The target is a bacterial superoxide dismutase.

Target sequence: MFELPDLPYGYNALEPYIDEATMKVHHDGHHATYVKNLNEVLEGHEEFLKMDVETLLKSLDKVPLEIQTKVKNNAGGHYHHSIFWTMMAPSGEGKPHGKLAETINQTFGGWEAFKEQFNHSALGVFGSGWTWLVLDSGKLVIVNTLNQDSPISRGEFPVLGLDLWEHAYYLKYQNKRADYIESWWKVVNWEEAEKRLEQASTK

Starting binder sequence: QELTPEEREFLEELAEKEAEANYLHAEKKGESYKDVLENVEFYAEDEPVPRFKFIWDLALRIAKESEEYKKL

A model of the two together, with the target as the first chain:
Amino acid sequence: MFELPDLPYGYNALEPYIDEATMKVHHDGHHATYVKNLNEVLEGHEEFLKMDVETLLKSLDKVPLEIQTKVKNNAGGHYHHSIFWTMMAPSGEGKPHGKLAETINQTFGGWEAFKEQFNHSALGVFGSGWTWLVLDSGKLVIVNTLNQDSPISRGEFPVLGLDLWEHAYYLKYQNKRADYIESWWKVVNWEEAEKRLEQASTK
Amino acid sequence: QELTPEEREFLEELAEKEAEANYLHAEKKGESYKDVLENVEFYAEDEPVPRFKFIWDLALRIAKESEEYKKL
Repeated sequence: MFELPDLPYGYNALEPYIDEATMKVHHDGHHATYVKNLNEVLEGHEEFLKMDVETLLKSLDKVPLEIQTKVKNNAGGHYHHSIFWTMMAPSGEGKPHGKLAETINQTFGGWEAFKEQFNHSALGVFGSGWTWLVLDSGKLVIVNTLNQDSPISRGEFPVLGLDLWEHAYYLKYQNKRADYIESWWKVVNWEEAEKRLEQASTK
Repeated sequence: QELTPEEREFLEELAEKEAEANYLHAEKKGESYKDVLENVEFYAEDEPVPRFKFIWDLALRIAKESEEYKKL
């Protein structure tokens, strides 16, 4: 069975950038619901309940067609939020410095150019979705996904992700998605992003 | 929790955007629109924040009244 992971920090640890009220409902409400629904839809499917969620998302084509969309969406929601919490941290460094920084500079033409492209993609998410920095066949790419569709299901490994569902920012930011994005940059866990790039590169 | 006219209008706009996005998503990915909406029903049933539940409930109603859904 799938379980809700604990937050790696307190509910108020990302203040003033991501408010405590949002963190409580986002983790305890929305993420918990994805876990609950995933376990419910997989009831009687022990082979899938025994997988870790990343493996399940890579194996969606083996899931019975009648539940495949429900499994995709709830496993996607669970996976995305599980890594999202680790991709943020109190008072981050503001930008990367290691191999990730070098690769970003080479791929996107510099830090500011990358940030502008990422922000543009994030502002362009129509409805609920995510903007990702993924490693795809050895190359960093910015991609958007809708709802809880996962880049990992199509071989795109998430290095960094930003939740652009309204539940991620509405309580503090309402219709000011751009303000949320600028605040989120302040809490990016670049150490985790570096580790994820290294993990994806050594496969 | 009383919505202001401005807040209600904004939540209605979000619901319309969600309904459209879910249709376009199903069409672009070749997924069953009915199945996509069933996931939205799960979110709406368990949504702990009343303002977000309003969005999901309204988006579902918009989608189910659409010509695209009626063809299913």

Every structure and every effect on binding described here is a computed prediction, not a measurement.

## Design 1: F52Q

What happens when F52Q replaces an aromatic ring in the binder's third helix with a polar amide?

Prediction: The variant is expected to be a weaker binder, so the starting design remains the baseline. Neither can be placed reliably on the target, so contacts cannot explain the difference.

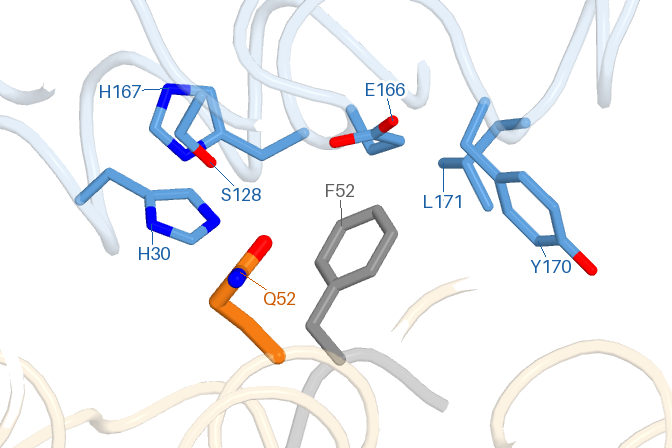
F52Q near target His30, His167 and Tyr170, with the old side chain gray, the new one orange and target residues blue. Only one of the repeated predictions is pictured each time, with dashes for its possible hydrogen bonds; the text follows the consensus of the predictions, so the two can differ.

## Design 2: E18N

How does the binder fare with E18N, a shorter, neutral side chain in the first helix?

Prediction: A far stronger binder is expected, and it becomes the baseline. The binder now has a well-defined placement, with its Asn18 hydrogen-bonded to target Ser128. An amide can both donate and accept hydrogen bonds, and dropping the negative charge may also ease the approach to target Glu166.

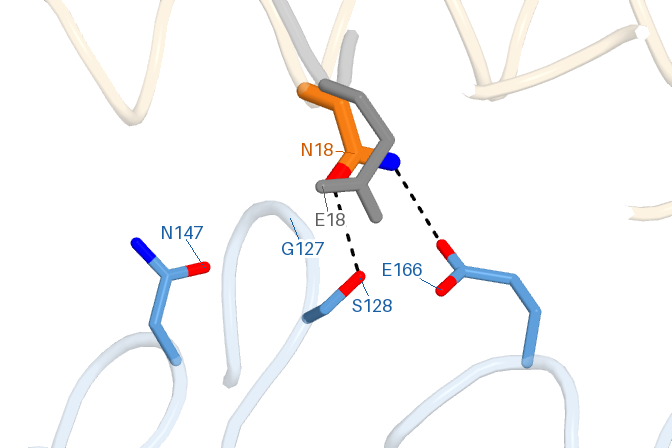
E18N beside target Gly127, Ser128, Asn147 and Glu166.

## Design 3: L14Y and F52I

What if L14Y adds a ring to the first helix while F52I removes one from the third?

Prediction: The pair is predicted to be severely damaging and is dropped. Binder Tyr14 keeps leucine's contact with target Glu166 and adds hydrogen bonds to Arg177 and the Gly127 backbone. However, binder position 52 loses target His30 and Leu171, and binder Asn18 loses its bond to Ser128. New hydrogen bonds may not repay disturbed ones, though neither edit can be blamed alone.

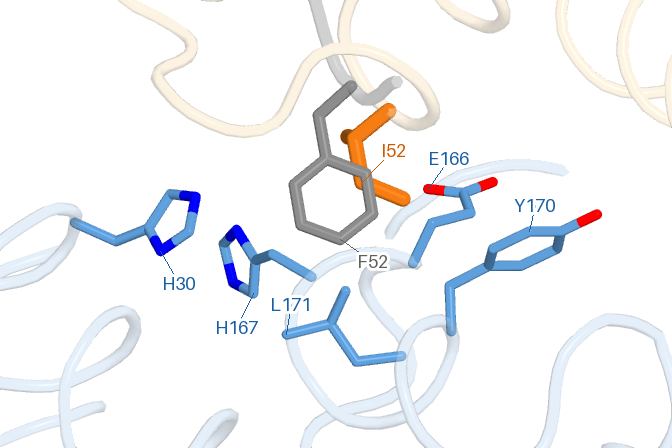
F52I among target His30, Glu166, His167, Tyr170 and Leu171.

## Design 4: N18M

What does the flexible, nonpolar side chain of N18M do in the first helix?

Prediction: This is expected to be a much weaker binder, so Asn18 stays. Methionine rests against target Gly127 but loses the hydrogen bond to Ser128. Packing gained elsewhere does not compensate, which suggests that this spot needs a small polar partner.

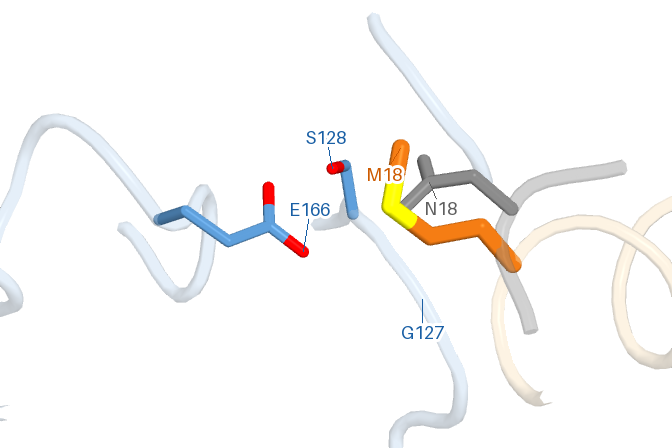
N18M beside target Gly127, Ser128 and Glu166.

## Design 5: K17L

How does K17L, which makes a charged first-helix position hydrophobic, affect the design?

Prediction: The edit is predicted to be highly damaging, and the baseline stands. Leucine keeps lysine's contact with target Phe126 and adds Gly127, but binder Leu14 and Ile55 both leave target Glu166. The cost may lie in how the neighboring residues settle.

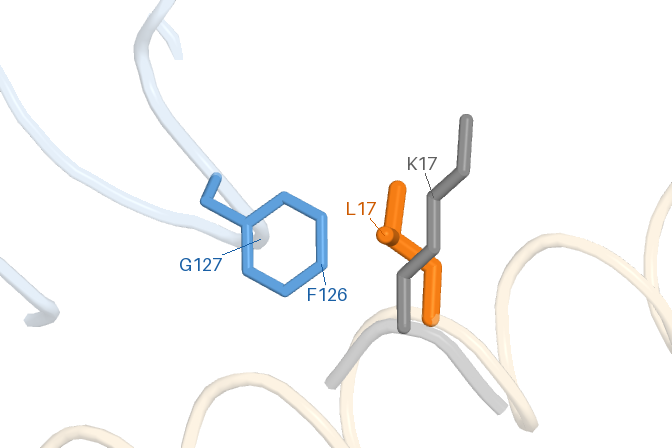
K17L next to target Phe126 and Gly127.

## Design 6: F10I and E20L

What follows when F10I and E20L put branched hydrocarbon side chains in the first helix?

Prediction: Together they are predicted to be advantageous, and both join the baseline. Binder Ile10 keeps target Asn175 but gives up Tyr170 and Gln174. Binder Leu20 lies against target Phe126 as glutamate did, and plausibly suits that ring better. In the second helix, binder Asn39 and Phe42 gain contact with target Asn73. The edits' shares cannot be separated.

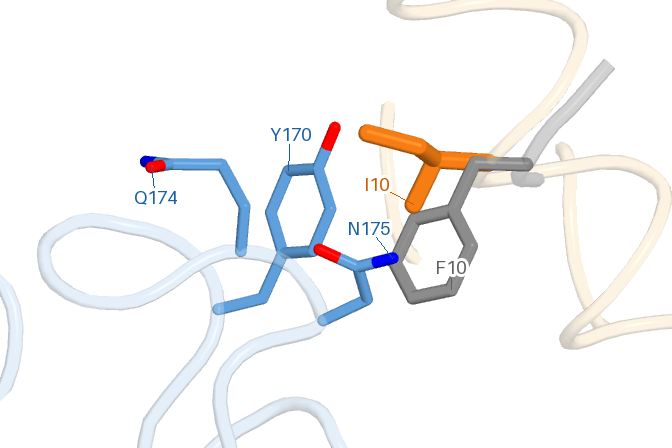
F10I near target Tyr170, Gln174 and Asn175.

## Design 7: N39H and D46V

How does the second helix respond to N39H and D46V?

Prediction: The pair is predicted to be tolerated, with no clear gain, and is not kept. Binder His39 trades a hydrogen bond to target Asn73 for packing against Thr69. Binder Val46 only grazes target Thr33 and Asn37, where aspartate sat against Thr33. Neither original contact seems essential.

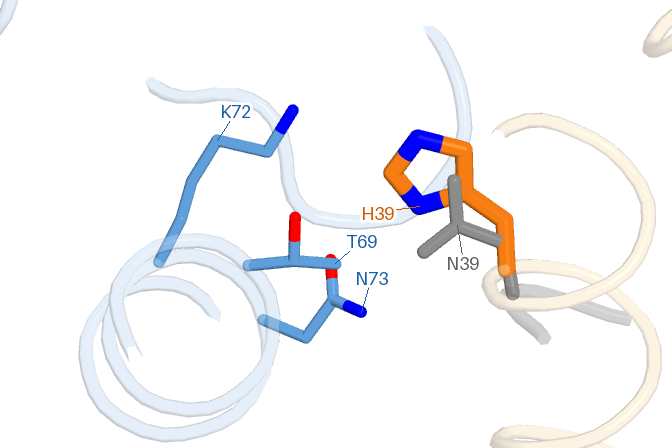
N39H near target Thr69, Lys72 and Asn73.

## Design 8: L14M and Y43F

What comes of a longer side chain in the first helix, L14M, and the loss of a hydroxyl in the second, Y43F?

Prediction: The result is expected to be a stronger binder and is the new baseline. Binder Met14 keeps target Glu166 and Tyr170 and also reaches Asn175. Binder Phe43 loses tyrosine's hydrogen bond to target Asn73 but still nestles against Asn73, Asn147 and Trp165. Methionine's reach may help, although either edit could be responsible.

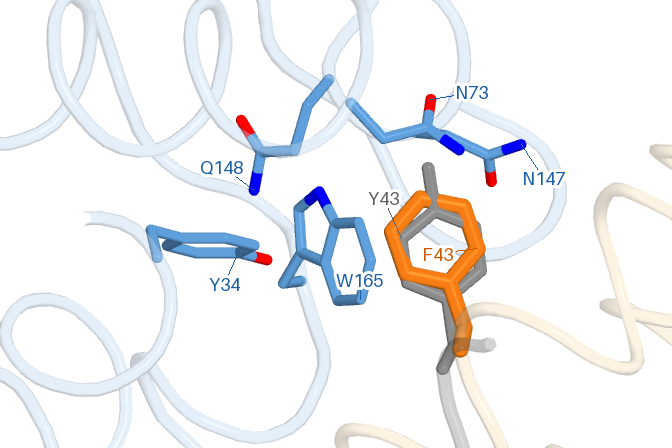
Y43F among target Tyr34, Asn73, Asn147 and Trp165.

## Design 9: E7Q and H25N

What if E7Q and H25N bring neutral amides to the first helix?

Prediction: Little change in binding is expected, and the baseline holds. Binder Gln7 merely brushes target Tyr170, to which glutamate was hydrogen-bonded, while binder Asn25 retains histidine's contact with target Leu146. A new salt bridge from binder Lys29 to target Asp149 may offset the loss.

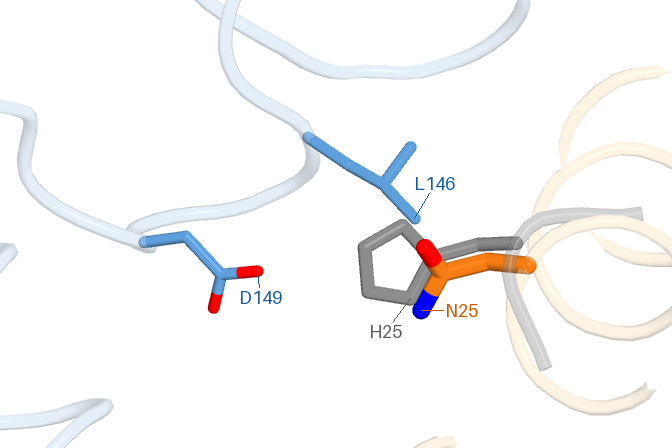
H25N beside target Leu146 and Asp149.

## Design 10: K17R and F52V

K17R preserves a positive charge, and F52V shrinks a hydrophobic side chain. What is their joint effect?

Prediction: These edits are predicted to be tolerated, but are not carried forward. Binder Arg17 still lies on target Phe126, though near the like-charged Arg177. Binder Val52 keeps target His167 and gains Glu166, losing His30, Tyr170 and Leu171. Contacts gained elsewhere, including binder Glu47 against target His30, may make up for the missing ring.

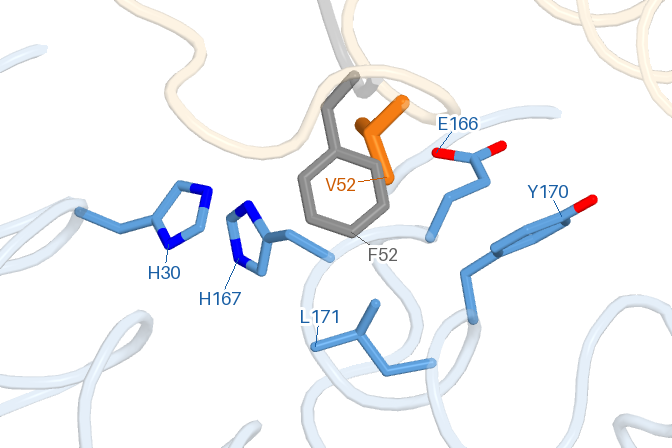
F52V among target His30, Glu166, His167, Tyr170 and Leu171.

## Design 11: E7S and K17I

How does the first helix take a small polar residue, E7S, alongside a branched nonpolar one, K17I?

Prediction: A far weaker binder is expected, and both edits are discarded. In the baseline, binder Glu7 bonds to target Tyr170 and binder Lys17 meets target Phe126, but the variant has no dependable placement. The result resembles K17L, hinting at position 17, though E7S may contribute.

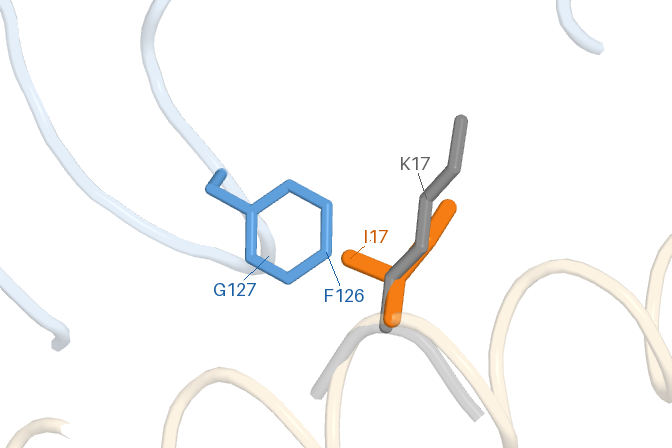
K17I near target Phe126 and Gly127, with the variant overlaid on the baseline's pose.

## Design 12: A21Q and F43Y

What happens when A21Q in the first helix and F43Y in the second add polar groups?

Prediction: Binding is expected to stay about level, leaving the baseline unchanged. Where alanine simply touched target Phe126, binder Gln21 hydrogen-bonds to the backbone of Phe126, Gly127 and Ser128. Binder Tyr43 adds bonds to target Asn73 and the Gln148 backbone. Polar groups must shed water to form such bonds, which may cancel the benefit.

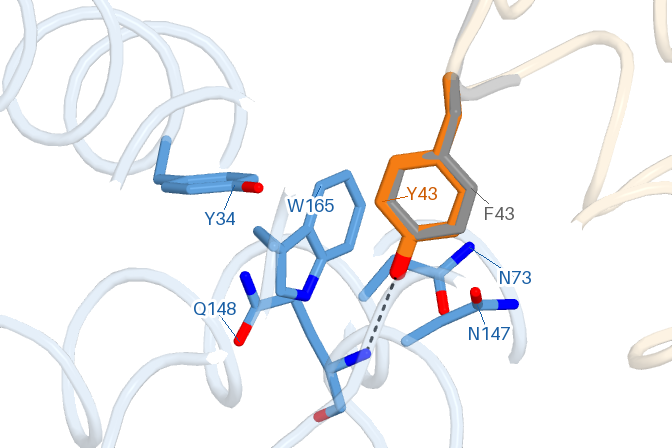
F43Y among target Asn73, Asn147, Gln148 and Trp165.

## Design 13: R51M

What is the effect of R51M, which removes a charge from the third helix?

Prediction: The edit is predicted to be neutral and is not adopted. Methionine leans on target Tyr170 as arginine did, although binder Glu7 loses its hydrogen bond to that residue. The contact at position 51 probably relies on the side chain's nonpolar length more than its charge.

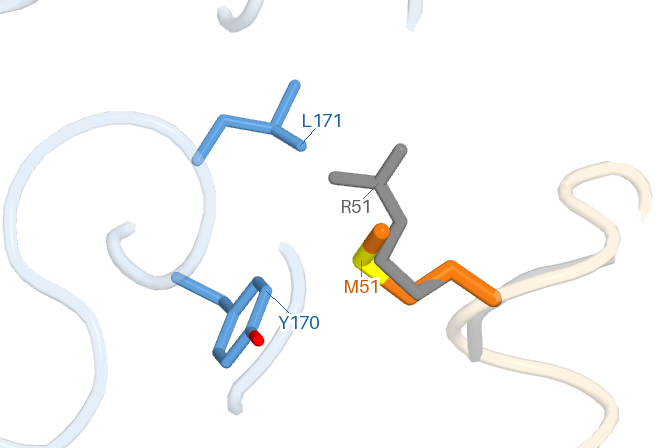
R51M beside target Tyr170 and Leu171.

## Design 14: K17F

How does K17F fare, offering an aromatic ring where binder Lys17 meets target Phe126?

Prediction: It is predicted to be very damaging, so lysine stays. The rings do not pair. Instead the binder shifts, its Phe17 only skims target Tyr170, and its Arg51 loses contact with that tyrosine. As with leucine, a hydrophobic replacement seems to unsettle the wider interface.

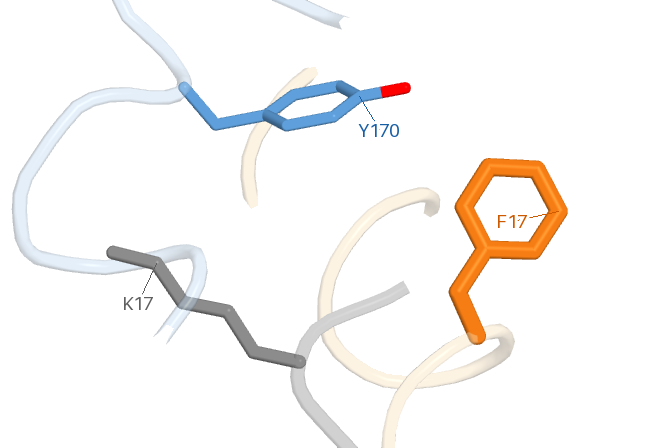
K17F near target Tyr170, with the baseline overlaid on the variant's pose.

## Design 15: V36A

What does trimming a second-helix side chain with V36A do?

Prediction: The edit is predicted to be tolerated without benefit, and the baseline is retained. Neither valine nor alanine makes lasting contact with the target, which fits the lack of change.

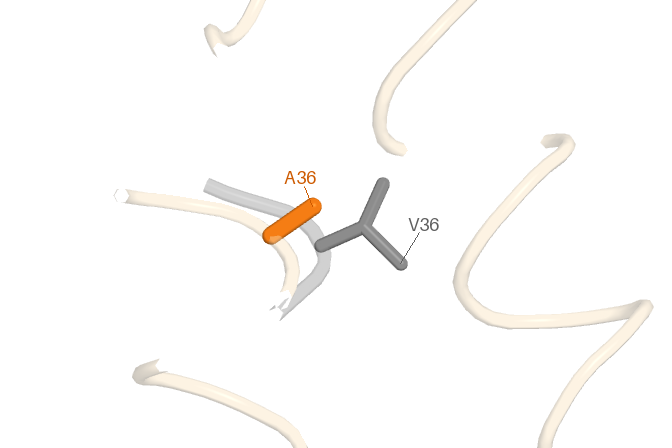
V36A, with no target residue close enough to be drawn.

## What the predictions favor

The best design overall is Design 8, which carries F10I, L14M, E18N, E20L and Y43F. It has a confidently modelled interface and is expected to be a far stronger binder than the start.

Final binder sequence: QELTPEEREILEEMAEKNALANYLHAEKKGESYKDVLENVEFFAEDEPVPRFKFIWDLALRIAKESEEYKKL

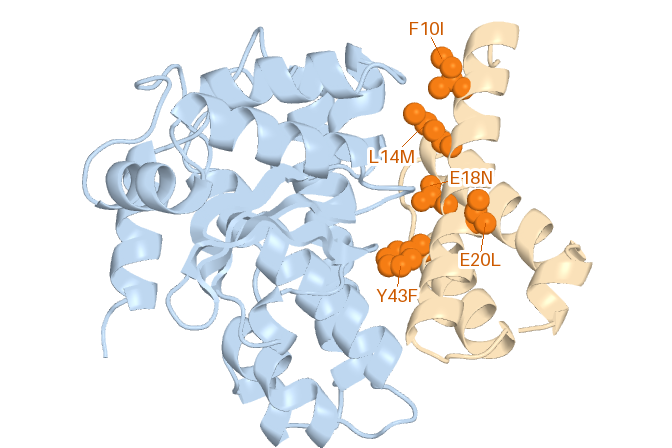
The final complex, with the target pale blue, the binder pale orange and side chains that differ from the start as orange spheres.

The predictions most clearly favor a small neutral amide at binder position 18, where asparagine hydrogen-bonds to target Ser128 and Glu166. At position 17 they favor a long, positively charged side chain against target Phe126: lysine, or perhaps arginine.

Around these, they favor nonpolar packing, on evidence from paired edits: binder Ile10 and Met14 by target Asn175, Leu20 on target Phe126, and Phe43 against target Asn73, Asn147 and Trp165. Binder position 52, facing target His167, appears to suit a hydrophobic residue that need not be aromatic. Positions 21, 25, 36, 39, 46 and 51 allow some latitude.

The predictions argue against glutamate or methionine at binder position 18, hydrophobic replacements at 17, glutamine at 52, and L14Y combined with F52I. They also give no reason to add hydrogen bonds for their own sake, especially at the expense of the link between binder Asn18 and target Ser128.